Substitutions in a minibinder against a DUF1905 domain-containing protein

Our target is a DUF1905 domain-containing protein: MAATRRRFTSTVQAAPRGHVLIPVPFDPDTVWGRKDRHLVGGTVNGVRVRGAVTTAPDGYALTLGPAWLRDCDLAPGHKVTVEIMPEGPQRADLPDDVAAALDADPKAGAFFDSLAQFYRRAYLRWIDATRRRPEQRPERIAEMIRLLATEQKQRPRPQP

Our starting minibinder, the first baseline, is: GKEELLKSFKSDDDLYYNLMEQMDKYPTSEEVKEELIEIARLYYEKLGDLESYEEVKDAIEEFYASR

All the structures and binding effects here are computed rather than measured, and they may be mistaken.

1. With Y43->E + D49->E in place, the binder's hold on the target is predicted to loosen. Neither Y43, in the binder's third helix, nor D49, in the following loop, has a steady partner beforehand, and the variant cannot be placed on the target with confidence. Lost contacts therefore don't explain the result. We keep the starting design.

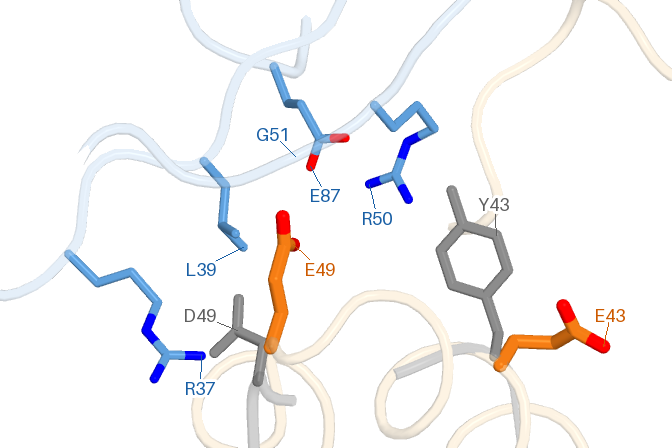
Y43->E + D49->E is shown with target R37, L39, R50 and E87, with old side chains in gray, new ones in orange and target residues in blue. Here and below, any dashes link polar atoms that lie close in one sampled model; the text goes by what most predictions agree on, which may be fewer bonds.

2. Predicted binding after M20->Y + I60->L: improved. In the binder's second helix, M20 rests against target F118, R121, A122 and R125. Tyrosine keeps those contacts and adds hydrogen bonding to the backbone of F118 and A122, which plausibly helps. Binder L60 grazes target F118, where I60 had no steady partner, and binder L47 gains packing and a backbone hydrogen bond with target W68. We can't divide the credit, and both substitutions enter the baseline.

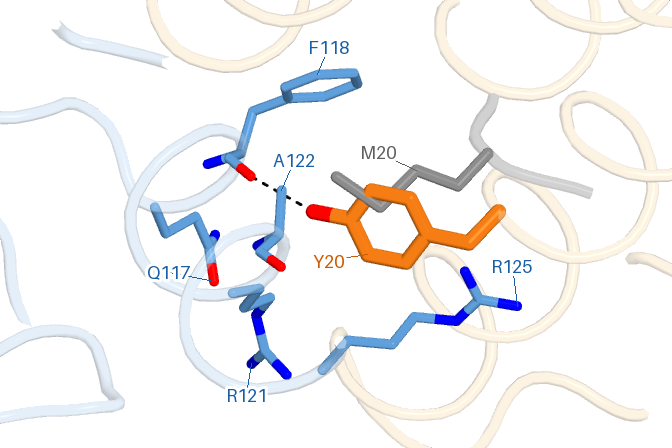
M20->Y is shown with target F118, R121, A122 and R125.

3. Per the model, K10->L + E21->Q + Y44->G moves binding far below the baseline. Binder E21 forms a salt bridge with target R125, which neutral glutamine cannot reproduce. Binder K10 only brushes target R48, and binder Y44 brushes target R50 and Q117. No reliable pose emerges, perhaps because of the missing charge, or because glycine destabilizes the third helix. The baseline stays.

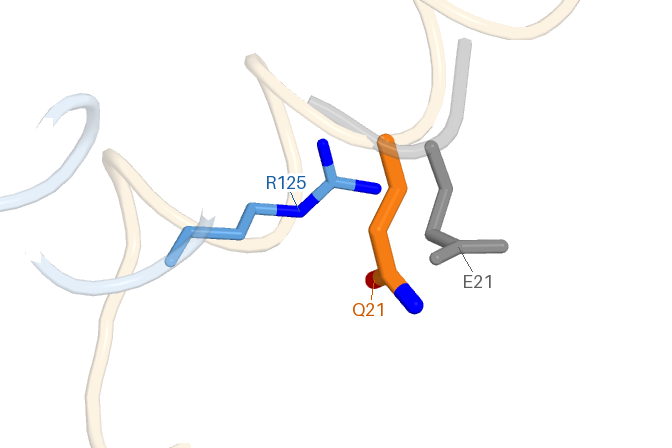
E21->Q is shown with target R125.

4. Provided D12->E + D13->E + K46->S is present, we expect the binder's hold to loosen. Binder E12 keeps the salt bridge to target R50, but the longer side chain at 13 loses its bridge to target R121. Serine at 46 gives up a bridge to target D71 and just skims G65 and P66. Elsewhere, binder D49 pairs with target R37, while binder L47 loses its hydrogen bond to target W68. The losses seem to outweigh the gain, and we carry nothing forward.

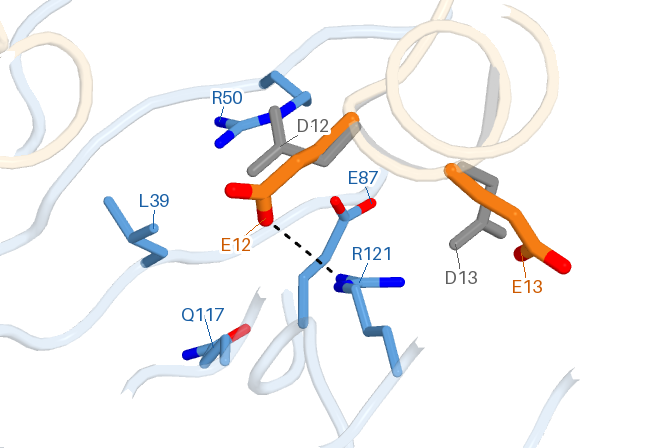
D12->E + D13->E is shown with target R50, E87, Q117 and R121.

5. Modelled binding after D12->E + K46->R + L47->F: improved. Binder E12 now bridges both R50 and R121 on the target, keeps the hydrogen bond to Q117, and avoids the like charge of E87. Binder R46 loses the lysine's bridge to target D71. Binder F47 lets go of target W68 but stays against target R50, where binder D49 now packs too. An aromatic ring can suit an arginine's flat face, though its contribution isn't isolated. This variant becomes the baseline.

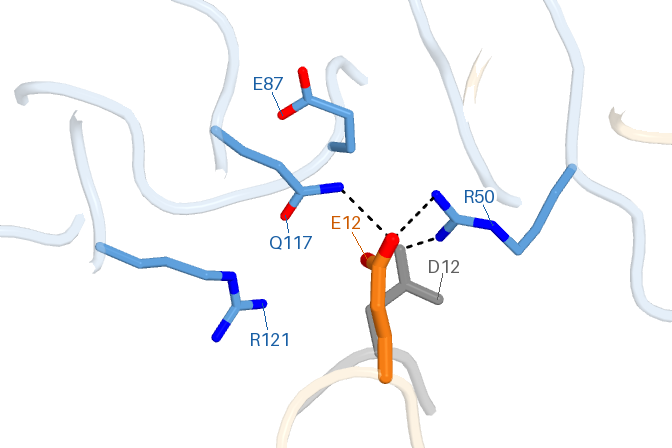
D12->E is shown with target R50, E87, Q117 and R121.

6. Per the model, E12->D + F47->L moves binding downward from the baseline. The shorter acid keeps its hydrogen bond to target Q117, but loses the bridges to R50 and R121 and sits near acidic E87. Leucine still lies against target R50. Meanwhile, binder D49 loses its bridge to that arginine, and binder E51 leaves target A52. Arginine at binder position 46 evidently can't sustain the previous gain alone, so we retain E12 and F47.

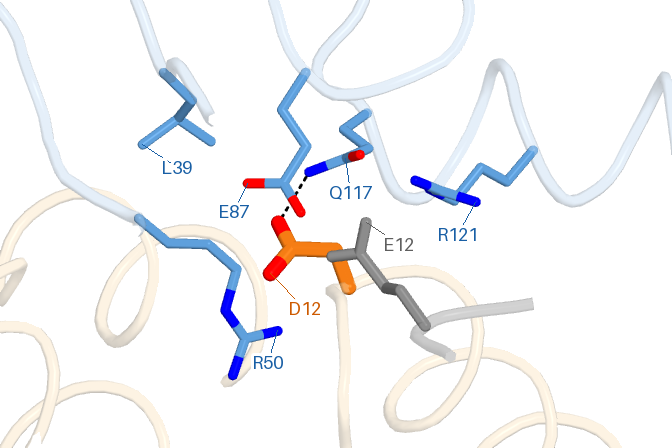
E12->D is shown with target R50, E87, Q117 and R121.

7. Provided F47->L + E62->Q is present, the modelled hold loosens. Binder residue 47 moves from target R50 to W68. Binder E62 has a hydrogen bond to target Y119 and a salt bridge with K153, whereas glutamine only grazes target Y119 and Q154. The pose shifts, bringing binder L19 and V56 onto target F118 but separating binder E21 from target R125. Either substitution could drive that movement, and we keep neither.

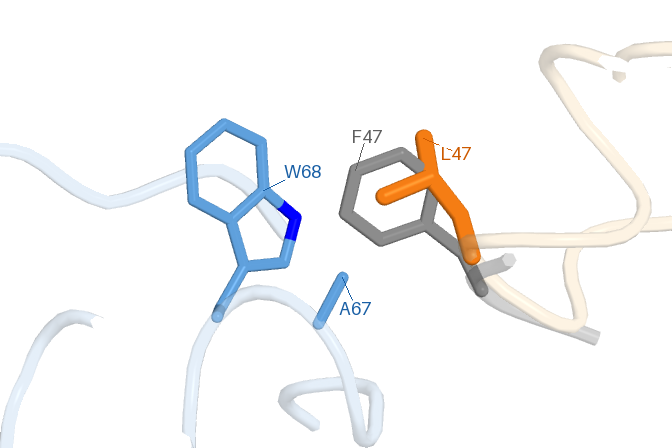
F47->L is shown with target A67 and W68.

8. Computed binding after D24->L + E55->K: greatly reduced. In the baseline, binder D24 pairs with target R125, while binder E55 pairs with target R37 and lies against L39 and A116. Leucine removes one negative charge and lysine reverses the other, probably a poor match for those arginines. The variant has no dependable pose, and we set it aside.

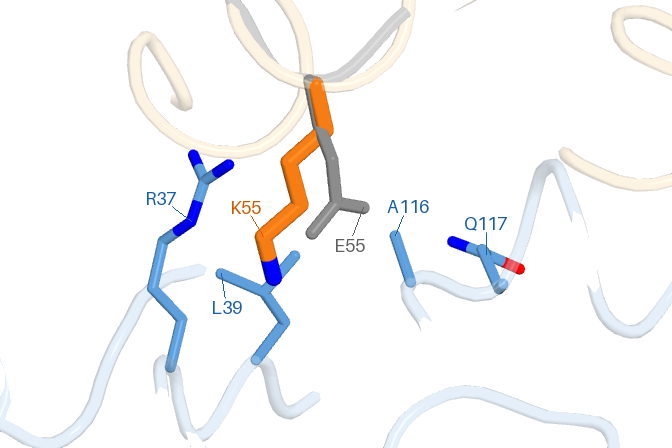
E55->K is shown with target R37, L39 and A116.

9. By the model's estimate, E12->G + Y20->I + Y44->E sends binding sharply downward. Glycine has no side chain to reach target R50, R121 or Q117. Isoleucine lacks the hydroxyl that binder Y20 offers the target backbone, and glutamate replaces a ring that rests on target R50. Any of these could matter, but without a trustworthy pose we can't see the new contacts. The baseline stands.

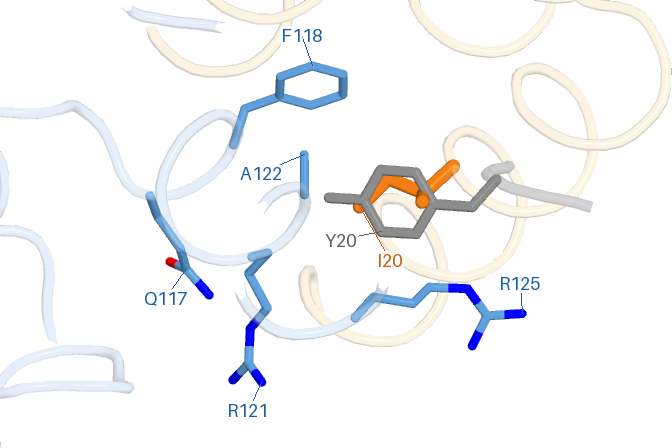
Y20->I is shown with target F118, R121, A122 and R125.

10. With Y16->L + Y20->L + E21->H + E51->D present, the hold is predicted to loosen greatly. The two binder tyrosines cover the target helix from Q117 to R125, and leucines may be too small to replace them. Histidine removes an acid paired with target R125, and aspartate shortens a side chain lying against target L39 and A52. No convincing complex forms, so we drop all four.

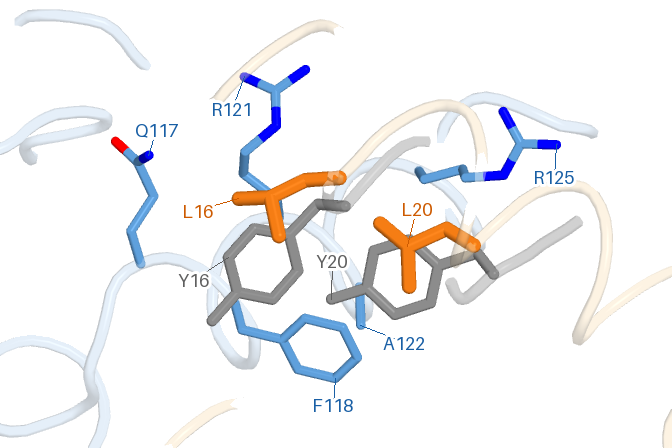
Y16->L + Y20->L is shown with target Q117, F118, R121, A122 and R125.

11. Predicted binding after Y16->N + D49->Q + E55->Q: much reduced. Small, polar asparagine replaces the ring that sits against target Q117, F118 and R121. The glutamines neutralize acids paired with target R50 and R37. The pose becomes uncertain, and we can't separate the cost of lost packing from that of lost charge. We stay with the baseline.

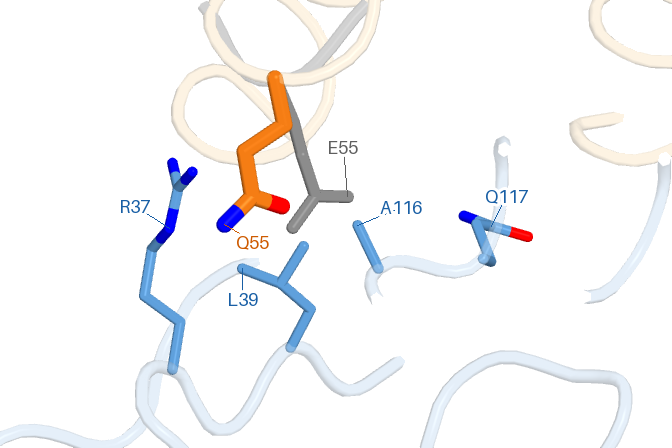
E55->Q is shown with target R37, L39 and A116.

12. Per the model, D13->E + E21->K moves binding steeply downward. The old acids bridge to target R121 and R125, respectively, and neither replacement finds a steady partner. Binder F47 also leaves target R50, although binder S52 gains a hydrogen bond there. As in variant 4, glutamate at 13 fails to keep its bridge, suggesting that length matters as well as charge. Lysine may also be repelled by target R125. Neither substitution is kept.

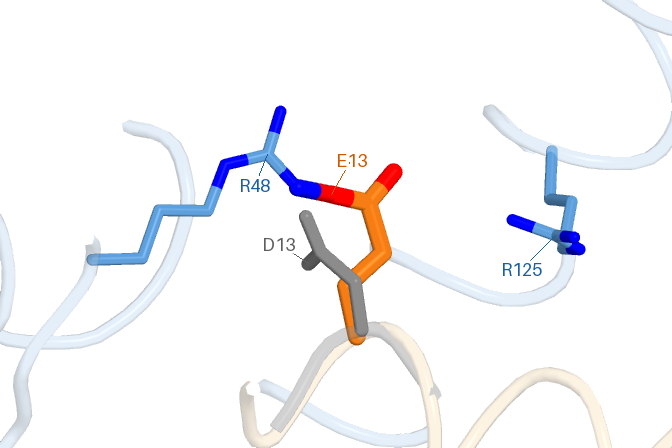
D13->E is shown with target R48 and R125.

13. Provided L19->Y + Y20->D + E55->Y is present, we expect a far looser hold. Binder L19 only skims target F118, but binder Y20 packs against it, and aspartate would put a charge beside that hydrophobic ring. Tyrosine at 55 cannot keep the salt bridge to target R37. These are plausible costs, though the variant's placement is too uncertain to confirm them. The baseline is unchanged.

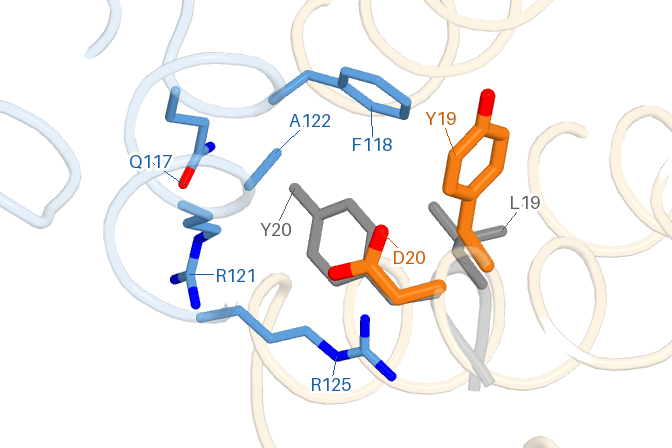
L19->Y + Y20->D is shown with target F118, R121, A122 and R125.

14. Modelled binding after Y16->L + Y26->S + F47->L + D49->N: sharply reduced. Binder Y26, in a loop, has no steady target contact. The other substitutions remove the ring lying on target Q117, F118 and R121, along with both a ring and a charge beside target R50. Weakening two patches together may be why no reliable pose appears. We leave this variant behind.

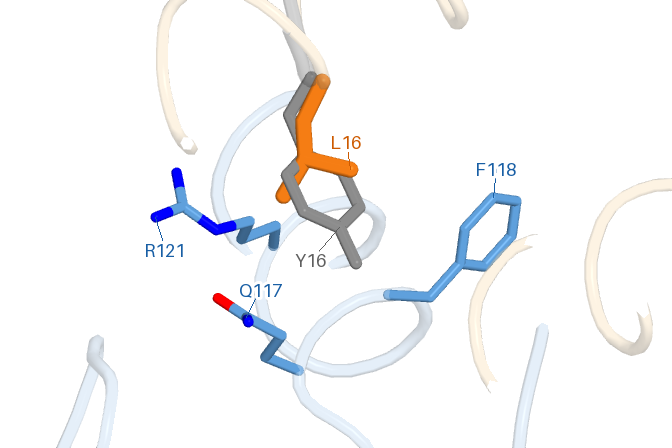
Y16->L is shown with target Q117, F118 and R121.

15. Per the model, E12->D + R46->K + F47->I + R67->Q moves binding far above the baseline. Binder D12 keeps target R50 and Q117, although it loses R121 and sits near E87. Binder K46 has no steady contact, where arginine made only glancing ones, and isoleucine takes over the packing on target R50. At the binder's end, glutamine replaces a positive charge beside target R157 and makes a backbone hydrogen bond with it, plausibly relieving repulsion. Target R37 switches its salt bridge from binder E55 to D58. No substitution is isolated, and all four enter the baseline.

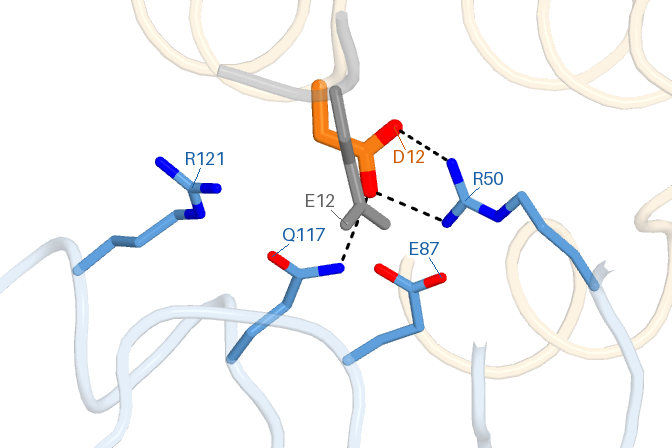
E12->D is shown with target R50, E87, Q117 and R121.

16. With S52->Y + L60->M + E62->Q in place, the predicted hold loosens greatly. The binder adopts a different pose. Its residue 52 moves from the fringe of target L39 and R50 over to R125, while methionine at 60 stays on target F118. Binder residue 62 abandons target Y119 and K153 for L39, R50 and Q117. Added bulk at 52 or lost charge at 62 might disfavor the earlier arrangement. We keep the baseline.

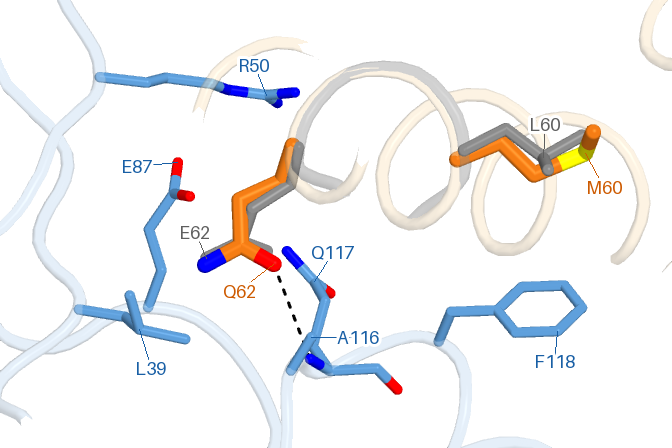
L60->M + E62->Q is shown with target L39, R50, Q117 and F118.

The best design overall is variant 15, which carries M20->Y + L47->I + I60->L + R67->Q relative to the start and is predicted to bind far better: GKEELLKSFKSDDDLYYNLYEQMDKYPTSEEVKEELIEIARLYYEKIGDLESYEEVKDALEEFYASQ

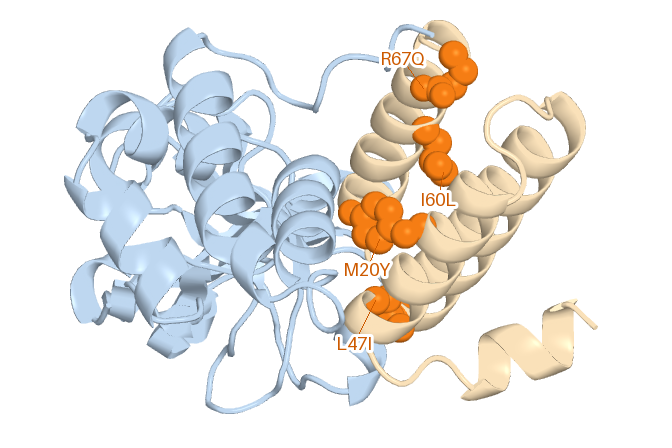
The final complex has the target in pale blue and the binder in pale orange, with side chains that differ from the start as orange spheres.

So what does this target want? Since every variant combines substitutions, our answers are inferences. The predictions favor aromatic and hydrophobic packing around target F118, supplied by binder Y16, Y20, M23, A59 and L60, with Y20 also hydrogen bonding to the target backbone.

Around that center, they favor acids facing the target's positive charges. Binder D12 and D49 meet target R50, D13 meets target R121, E21 and D24 meet target R125, D58 meets target R37, and E62 meets target K153. Binder E51 and E55 add packing on target L39. Either acid can serve at binder position 12, depending on its neighbors, while 13 appears to prefer aspartate. At binder position 47, isoleucine or phenylalanine against target R50 accompanies the predicted gains, as does neutral glutamine at 67 beside target R157.

The predictions argue against replacing the two central tyrosines with smaller side chains, neutralizing or reversing the paired acids, and placing positive charge next to the target's arginines.